# Fitting a minibinder to an Imm26 family immunity protein

The target is an Imm26 family immunity protein, or possibly one domain of it, from an unclassified Pseudoalteromonas.

Target sequence: MKVVEGAIVSIPFESTYGVCKVLYVSKYFKNIALLKVFSEKLDKNQKHPIILKSDSFELIYTATKLIKNGTWPIIGTEPLSKLDREANKRIVGGDVWVADECMGGATDSELKSLPEMNVFNVIYLEGKVSKFPLKNGCHV

Starting binder, 92 residues: MDEEAKRLLEKAMEKFKKNMEELEKMMKEYGVKSLKELVKVADPEKINDQLNKVVKAQALVIKVKRLSKELEKEADKLFDQLSEISDILGGN

A model of the two together, with the target as the first chain:
């Protein structure tokens, strides 16, 4: 299965699941994607909106294998916001990177305002997501 | 220009060597013969630390590849100029 930007991905854990949005798929950092990982998980047995809107999230780079093979199912698609499209700007080894492009050495302001590229093994990410608080369900 | 690419490549190769030394040490400590087995048994946080070191080395290699393409373009341009001169002097 092809991993595309805007995909809404479920990270299952027992009777719950985490939710993330694929923001960027790298060509040079092979098999790595940037995920917007929402800091809440959902109950499989309750109704929830297809797309989770939350200000509480983390930007995490991780391997695409579990998305590609369906272990982390794609449950929807959402267009990228302006902020989503800008989220792939980060620090790698003291340099500013935008997607797959190195822009040169970071300024002091950029070092303070931009995140470092934070790459997670998929098992480690599943563990992190499993510990997120459960969100209240939707009511009809 | 050429000196920058050589410096970055040497730095990337040094990081790769250090990465492999640490990974081989971990395989020995965990009693496994492959990285795939290591990922299954080792502390996930230690695996994450190694993954991020490899990614930083990959970033250096990407920069080297881009500088090498720029150098190749410069060389191609010079070769074309020399070819024009060679053709004229050769009587073409």
């Amino acid at each position: 299965m092809k991993v595309v930007e805007g995909a809404i991905v479920s990270i299952p854990f027992e009777s719950t699941y985490g939710v993330c949005k694929v923001l960027y798929v790298s060509k040079y950092f092979k098999n790595i994607a940037l995920l917007k990982v929402f800091s809440e998980k959902l109950d499989k047995n309750q109704k929830h909106p297809i797309i989770l809107k939350s200000d509480s999230f983390e930007l995490i780079y991780t391997a695409t294998k579990l998305i590609k093979n369906g272990t982390w199912p794609i449950i929807g698609t959402e267009p990228l916001s302006k902020l989503d499209r800008e989220a792939n700007k980060r620090i790698v080894g003291g340099d500013v990177w935008v997607a797959d492009e190195c822009m040169g050495g970071a300024t002091d302001s950029e070092l303070k305002s931009l995140p470092e590229m934070n790459v997670f093994n998929v098992i480690y990410l599943e563990g992190k997501v499993s510990k997120f608080p459960l969100k209240n369900g939707c009511h009809v | 220009m050429d000196e920058e690419a050589k410096r970055l490549l040497e730095k990337a190769m040094e990081k790769f060597k250090k990465n492999m030394e640490e990974l081989e040490k971990m395989m020995k400590e965990y009693g496994v013969k492959s990285l795939k087995e290591l990922v299954k048994v080792a502390d996930p946080e230690k695996i994450n630390d190694q993954l991020n070191k490899v990614v930083k080395a990959q970033a250096l290699v990407i920069k080297v590849k881009r500088l090498s393409k720029e150098l190749e373009k410069e060389a191609d341009k010079l070769f074309d100029q020399l070819s024009e001169i060679s053709d004229i002097l050769g009587g073409n």

The site includes the target's aromatic Y28, F29 and W97, its acidic D95 and E101, and a stretch running from M117 to Y124. The starting binder lays its third helix across them. All structures and binding changes described here are predictions from computation, and none has been measured.

## The acidic edge and the binder's tail

Variant 1 combines R66K with I85V, and computed binding goes up sharply. In helix 3, K66 keeps the arginine's salt bridge to target E101 but loses its hydrogen bond to the target's D100 backbone. Position 85, in helix 4, makes no steady contact either way. The binder's tail now engages, with G90 bonding backbone to backbone with target V122 and N92 meeting target K65. These new contacts may explain the gain, though neither substitution can be credited alone. Both are kept.

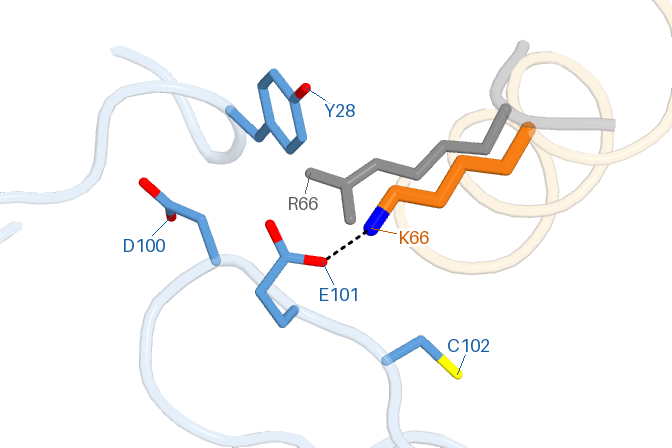
R66K beside target Y28, D100, E101 and C102, with the old side chain gray, the new one orange and target residues blue. These views use one predicted model apiece and draw its polar contacts as dashes; the text follows the consensus of the predictions, so the two can differ.

Variant 2, with N52D and G90L, scores above variant 1. In helix 3, D52 gives up the asparagine's hydrogen bonds to target N118 and V119 and only brushes M117. In helix 4, L90 keeps the backbone bond to target V122, adds one to N121, and packs against I32, T62 and A63. Glycine has no side chain to bury there, so the leucine's hydrophobic packing is the likelier source of the gain. Both substitutions carry forward.

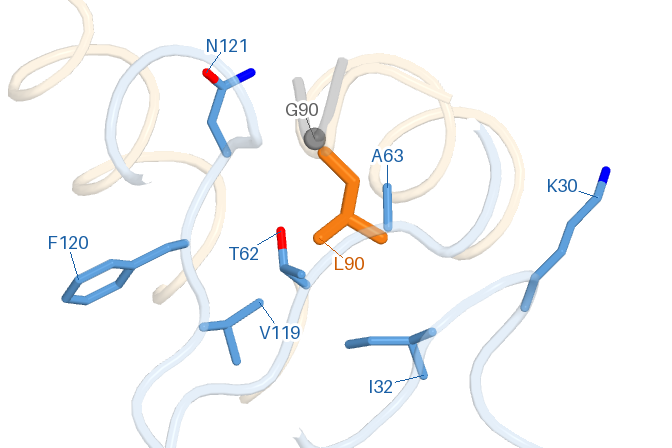
G90L among target I32, T62, A63, V119 and N121.

In variant 3, V85I and L90G send computed binding far down. Position 85 still has no steady partner, while G90 loses both the leucine's packing and its backbone bonds. This suggests that the side chain helps anchor the tail, although the change at 85 may also contribute. Variant 2 remains the best design so far.

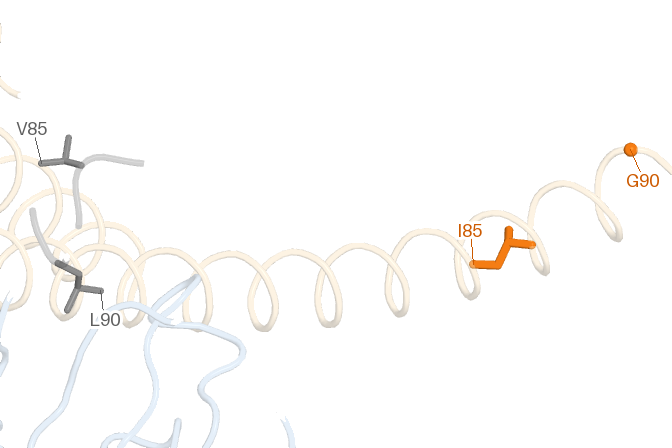
L90G and V85I, with the earlier binder overlaid on the new pose and no target residue near enough to draw.

## The binding face of helix 3

Variant 4 pairs N48D with K66R and scores far below variant 2. The model cannot place this binder reliably, so its contacts are unknown. Binder N48 had packed against target F120 and Y124 and bonded to the N121 backbone. Aspartate lacks the amide's hydrogen bond donor and brings a charge beside aromatic rings, a plausible problem, but the return of R66 cannot be excluded. Neither is kept.

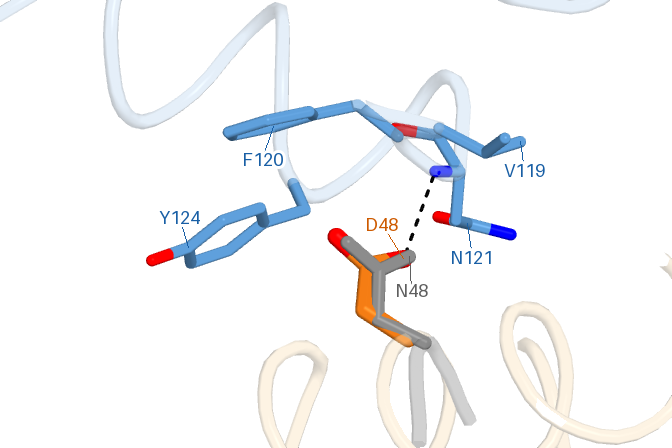
N48D near target V119, F120, N121 and Y124.

With L51A and K63R, variant 5 lowers computed binding and is set aside. Alanine no longer reaches target V119 and F120, which L51 covered. R63, though still positive, loses the lysine's salt bridge to target D95 and its packing on C102. Either loss could matter, and binder L90 also slips away from target T62 and A63.

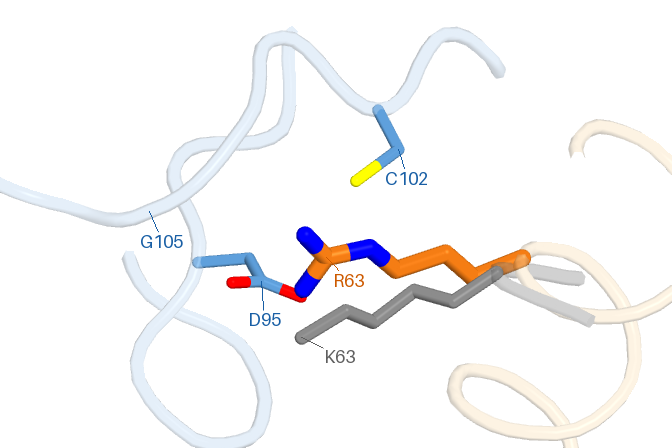
K63R near target D95, C102 and G105.

## Helix 4 and its neighbors

Variant 6 introduces D76E and F79M, and computed binding goes up. Position 76 has no steady target contact before or after, and M79 only grazes target Y28, where the phenylalanine had packed. Meanwhile, binder A59 and I62 regain target F29, and K63 meets W97. The flexible methionine may let helix 3 settle against these rings, but the local contacts offer no clear explanation. This becomes the best design so far.

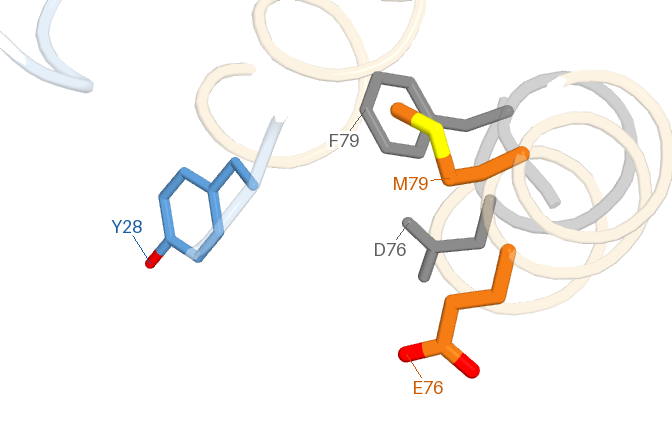
F79M and D76E, with target Y28.

Variant 7 carries L90A and N92D and scores below variant 6. At the binder's tip, D92 packs against target K65 as the asparagine did. A90 retains the backbone bond to target V122 but loses the bond to N121 and the packing on I32, T62 and A63. Alanine is probably too short for this patch, and both substitutions are dropped.

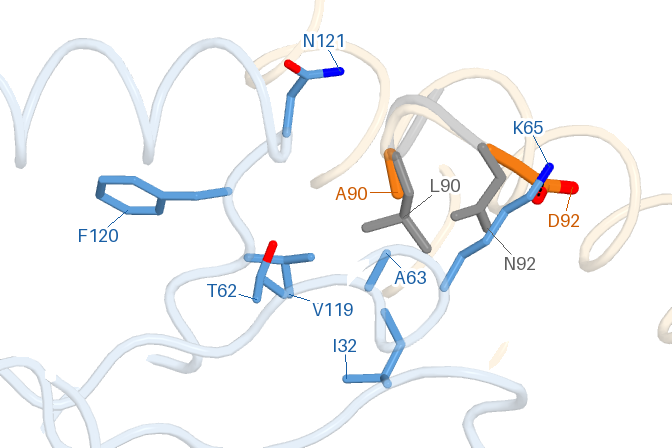
L90A and N92D near target I32, T62, A63, K65 and N121.

When I47R accompanies L90A in variant 8, computed binding falls steeply. In helix 3, R47 still packs on target N121, but A90 has no steady contact, and binder D87, L89 and N92 lose their holds too. The tail appears to have let go. The steeper fall than in variant 7 could reflect the new arginine or the absence of D92. Variant 6 stands.

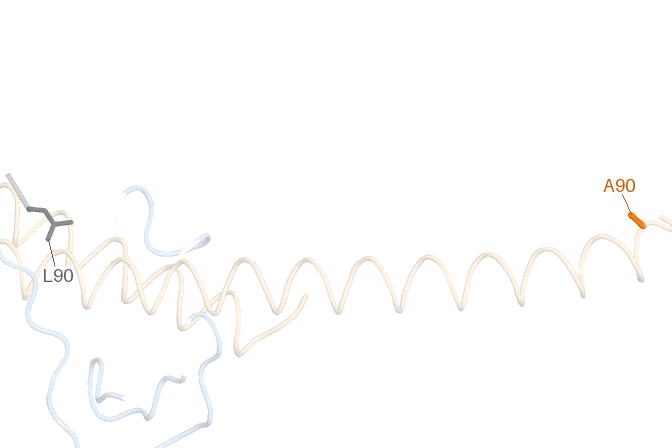
L90A, with the earlier binder overlaid on the new pose and no target residue within drawing range.

## Position 52 and the periphery

Variant 9, with M1S and D52N, leaves computed binding about the same. The binder's first residue has no steady target contact in either form. N52 recovers its packing and hydrogen bond with target V119, while L90 loses touch with target I32. An extra hydrogen bond need not help, since a polar group must give up water to make it. The substitutions are not adopted.

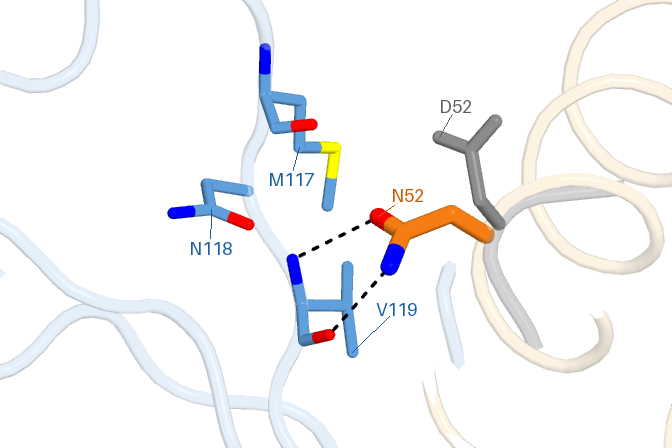
D52N beside target M117, N118 and V119.

Variant 10 combines M1S, K11E and D52N, and scores level with variant 6, which stays in place. Position 11, in helix 1, makes no steady contact with either charge, and N52 again engages target V119. Position 52 seems to accept either residue, which supports L90 as the useful change in variant 2.

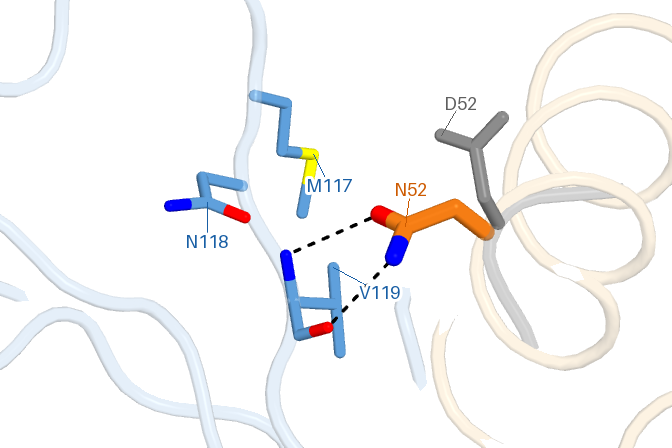
D52N with target M117, N118 and V119.

## The aromatic patch and its flanks

Variant 11 brings D49V, I62A and Q81K, and computed binding rises. Positions 49 and 81 have no steady target contacts before or after. In helix 3, A62 gives up the isoleucine's contact with target F29 but still packs on Y28 and W97. The binder's backbone now hydrogen bonds to Y28 at both 58 and 62, and A59 shifts from target F29 to V92. Removing the branched side chain may allow this fit, though its effect is not isolated. All three substitutions join the best design so far.

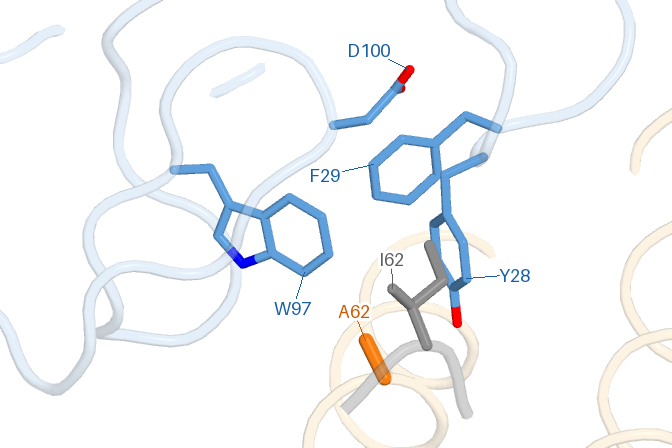
I62A among target Y28, F29, W97 and D100.

For variant 12, I47N and A59S take computed binding far down, and both are discarded. N47 has only a glancing contact with target N121, against which the isoleucine packed, and binder L90 loses its backbone bond to that residue. S59 still meets target V92 and W97, but places a hydroxyl against a largely nonpolar surface. Both changes trade hydrophobic character for polarity, and either may be costly.

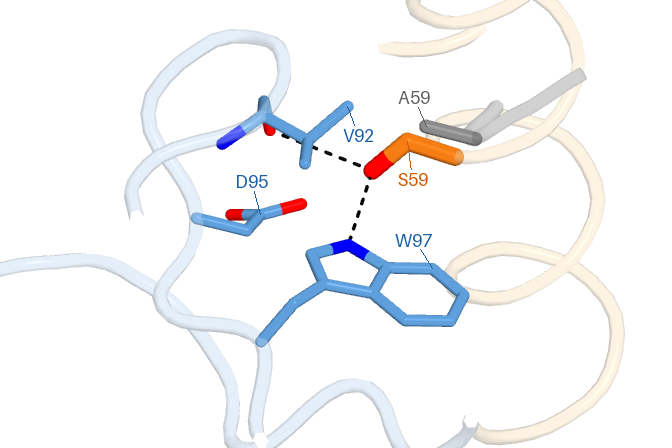
A59S near target V92, D95 and W97.

Variant 13, with Q58L and L90V, scores about the same as variant 11 and does not replace it. L58 preserves the packing on target F29 and the backbone bond to Y28, which needs no particular side chain. V90 loses the bond to target N121 but still covers I32, T62 and A63. Valine appears large enough to do the leucine's job.

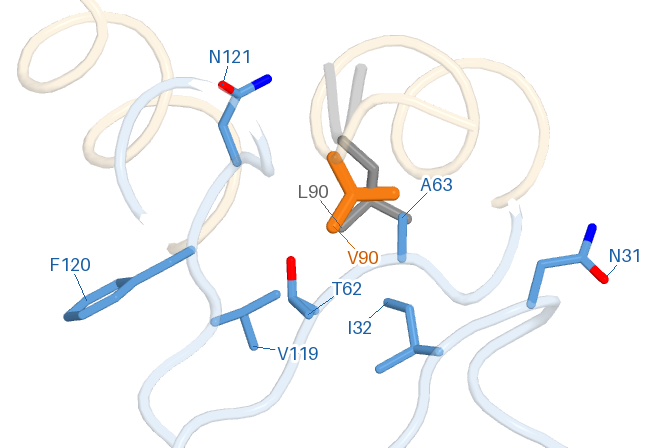
L90V among target I32, T62, A63, V119 and N121.

A62W and L90I, in variant 14, make little difference to computed binding and are not retained. W62 keeps the alanine's contacts, extends to target E101 and C102, and bonds to the D100 backbone. I90 covers the leucine's patch plus target V119, without the bond to N121. The wider contact brings no net gain, but it suggests that position 62 need not be small.

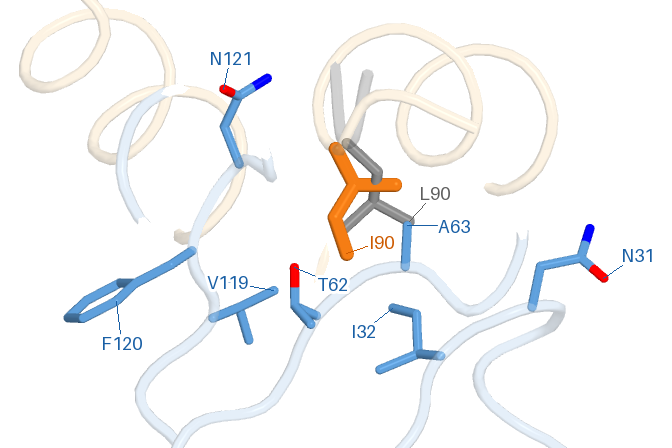
L90I among target I32, T62, A63, V119 and N121.

Variant 15 has A59Y and L89P, and scores far below variant 11. Y59 adds contacts with target F29 and M117 and a hydrogen bond to target R90, yet binder V55 loses F29 and M117, as though crowded out. P89 loses the leucine's backbone bond to target N121, and proline, lacking an amide hydrogen, may disturb the end of helix 4. Neither is carried forward.

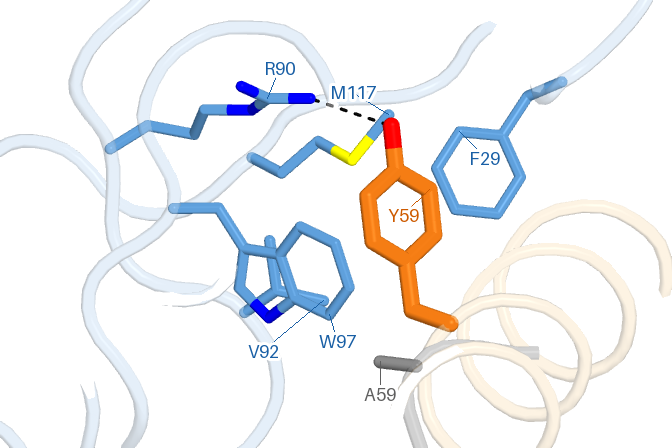
A59Y among target F29, R90, V92, W97 and M117.

With I47M and A62V, variant 16 shows a large drop in computed binding and is set aside. M47 hardly reaches target N121. V62 still packs on target Y28 and W97, but the backbone bonds to Y28 from positions 58 and 62 disappear. Those bonds form with alanine or tryptophan at 62 and not with valine or isoleucine, so branching next to the backbone may obstruct them. The change at 47 may share the blame.

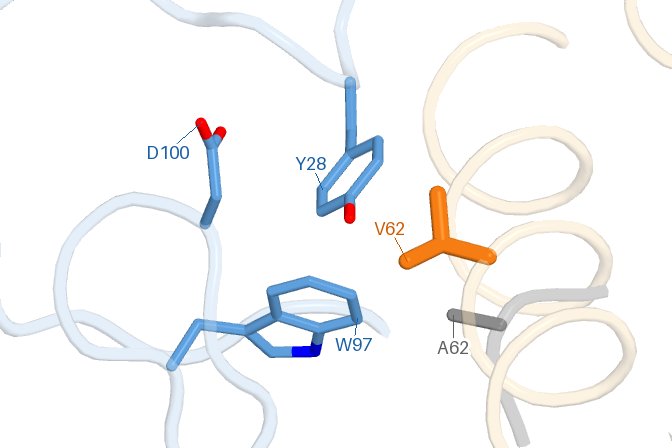
A62V near target Y28, W97 and D100.

Variant 17 combines K63W, M79E and L89M, and computed binding goes down heavily. W63 packs on target C102 and G104 but cannot form the lysine's salt bridge to D95. E79 adds a hydrogen bond to target Y28, and M89 keeps its backbone bond to N121, although L90 loses its own. The missing charge pair is a plausible cause among several, and all three changes are dropped.

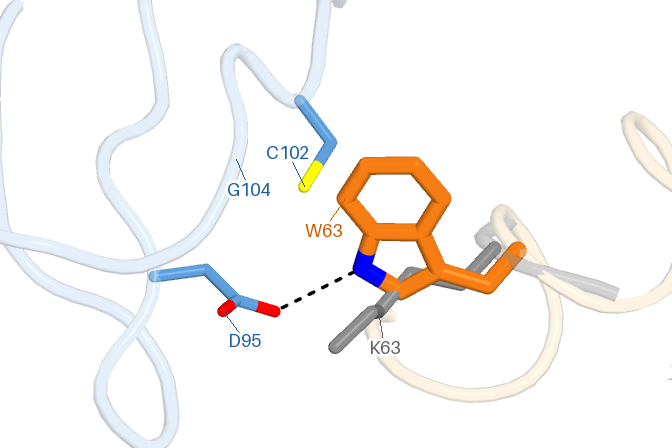
K63W near target D95, C102 and G104.

Variant 18, with I47E, Q58V and K63Y, scores far below variant 11. No dependable binding arrangement emerges, so only the former contacts offer clues. The substitutions put a charge where I47 packed on target N121, a branched residue where Q58 met F29, and a neutral ring where K63 paired with D95. Their effects cannot be separated.

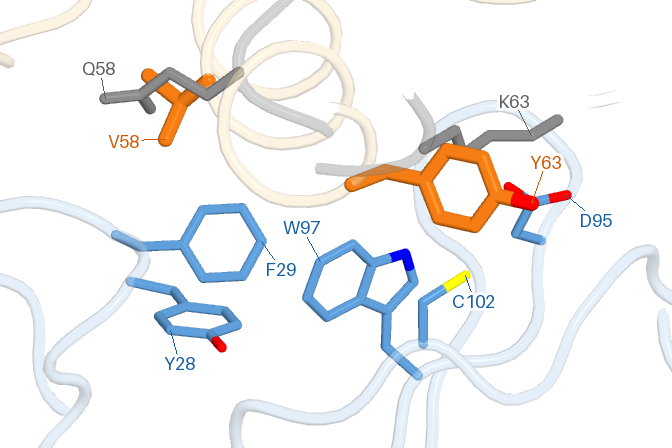
K63Y and Q58V near target Y28, F29, D95, W97 and C102.

## What the target asks of a binder

Variant 11 is the best design overall, with a confidently modelled interface and computed binding far above the start. It carries D49V, N52D, I62A, R66K, D76E, F79M, Q81K, I85V and G90L.

Final sequence: MDEEAKRLLEKAMEKFKKNMEELEKMMKEYGVKSLKELVKVADPEKINVQLDKVVKAQALVAKVKKLSKELEKEAEKLMDKLSEVSDILLGN

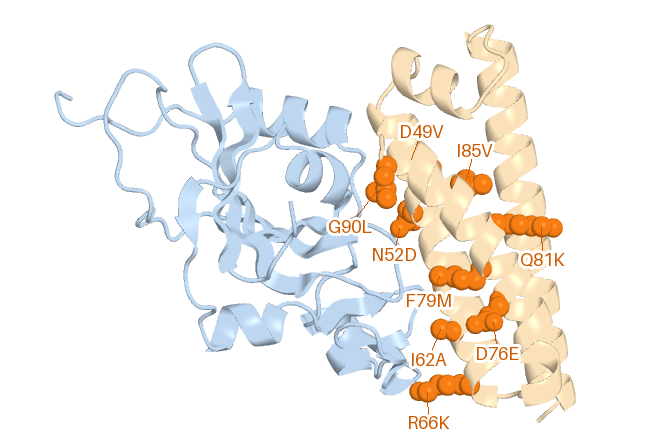
The whole final complex, with the target pale blue, the binder pale orange and side chains that differ from the start as orange spheres.

The predictions favor a binder that spans the site with helix 3 and anchors the end of helix 4. The clearest preference is for leucine, valine or isoleucine at binder position 90, covering target I32, T62 and A63. Glycine and alanine there accompany losses.

Along helix 3, the favored pattern places I47 against target N121, the amide of N48 beside F120 and Y124, and hydrophobic L51 and V55 over V119. Alanine at 59 fits against target V92 and W97. Alanine or tryptophan at 62 lets the binder's backbone bond to target Y28, and glutamine or leucine at 58 covers F29. Lysines at 63 and 66 suit the acidic edge, with K63 pairing with target D95.

The predictions discourage replacing I47 or K63, an acid at 48, alanine at 51, serine or tyrosine at 59, valine at 62, and proline at 89. Each of these changes came with others, so the individual warnings are tentative. Additional contacts alone do not reliably raise computed binding, and the favored designs keep both helices seated together.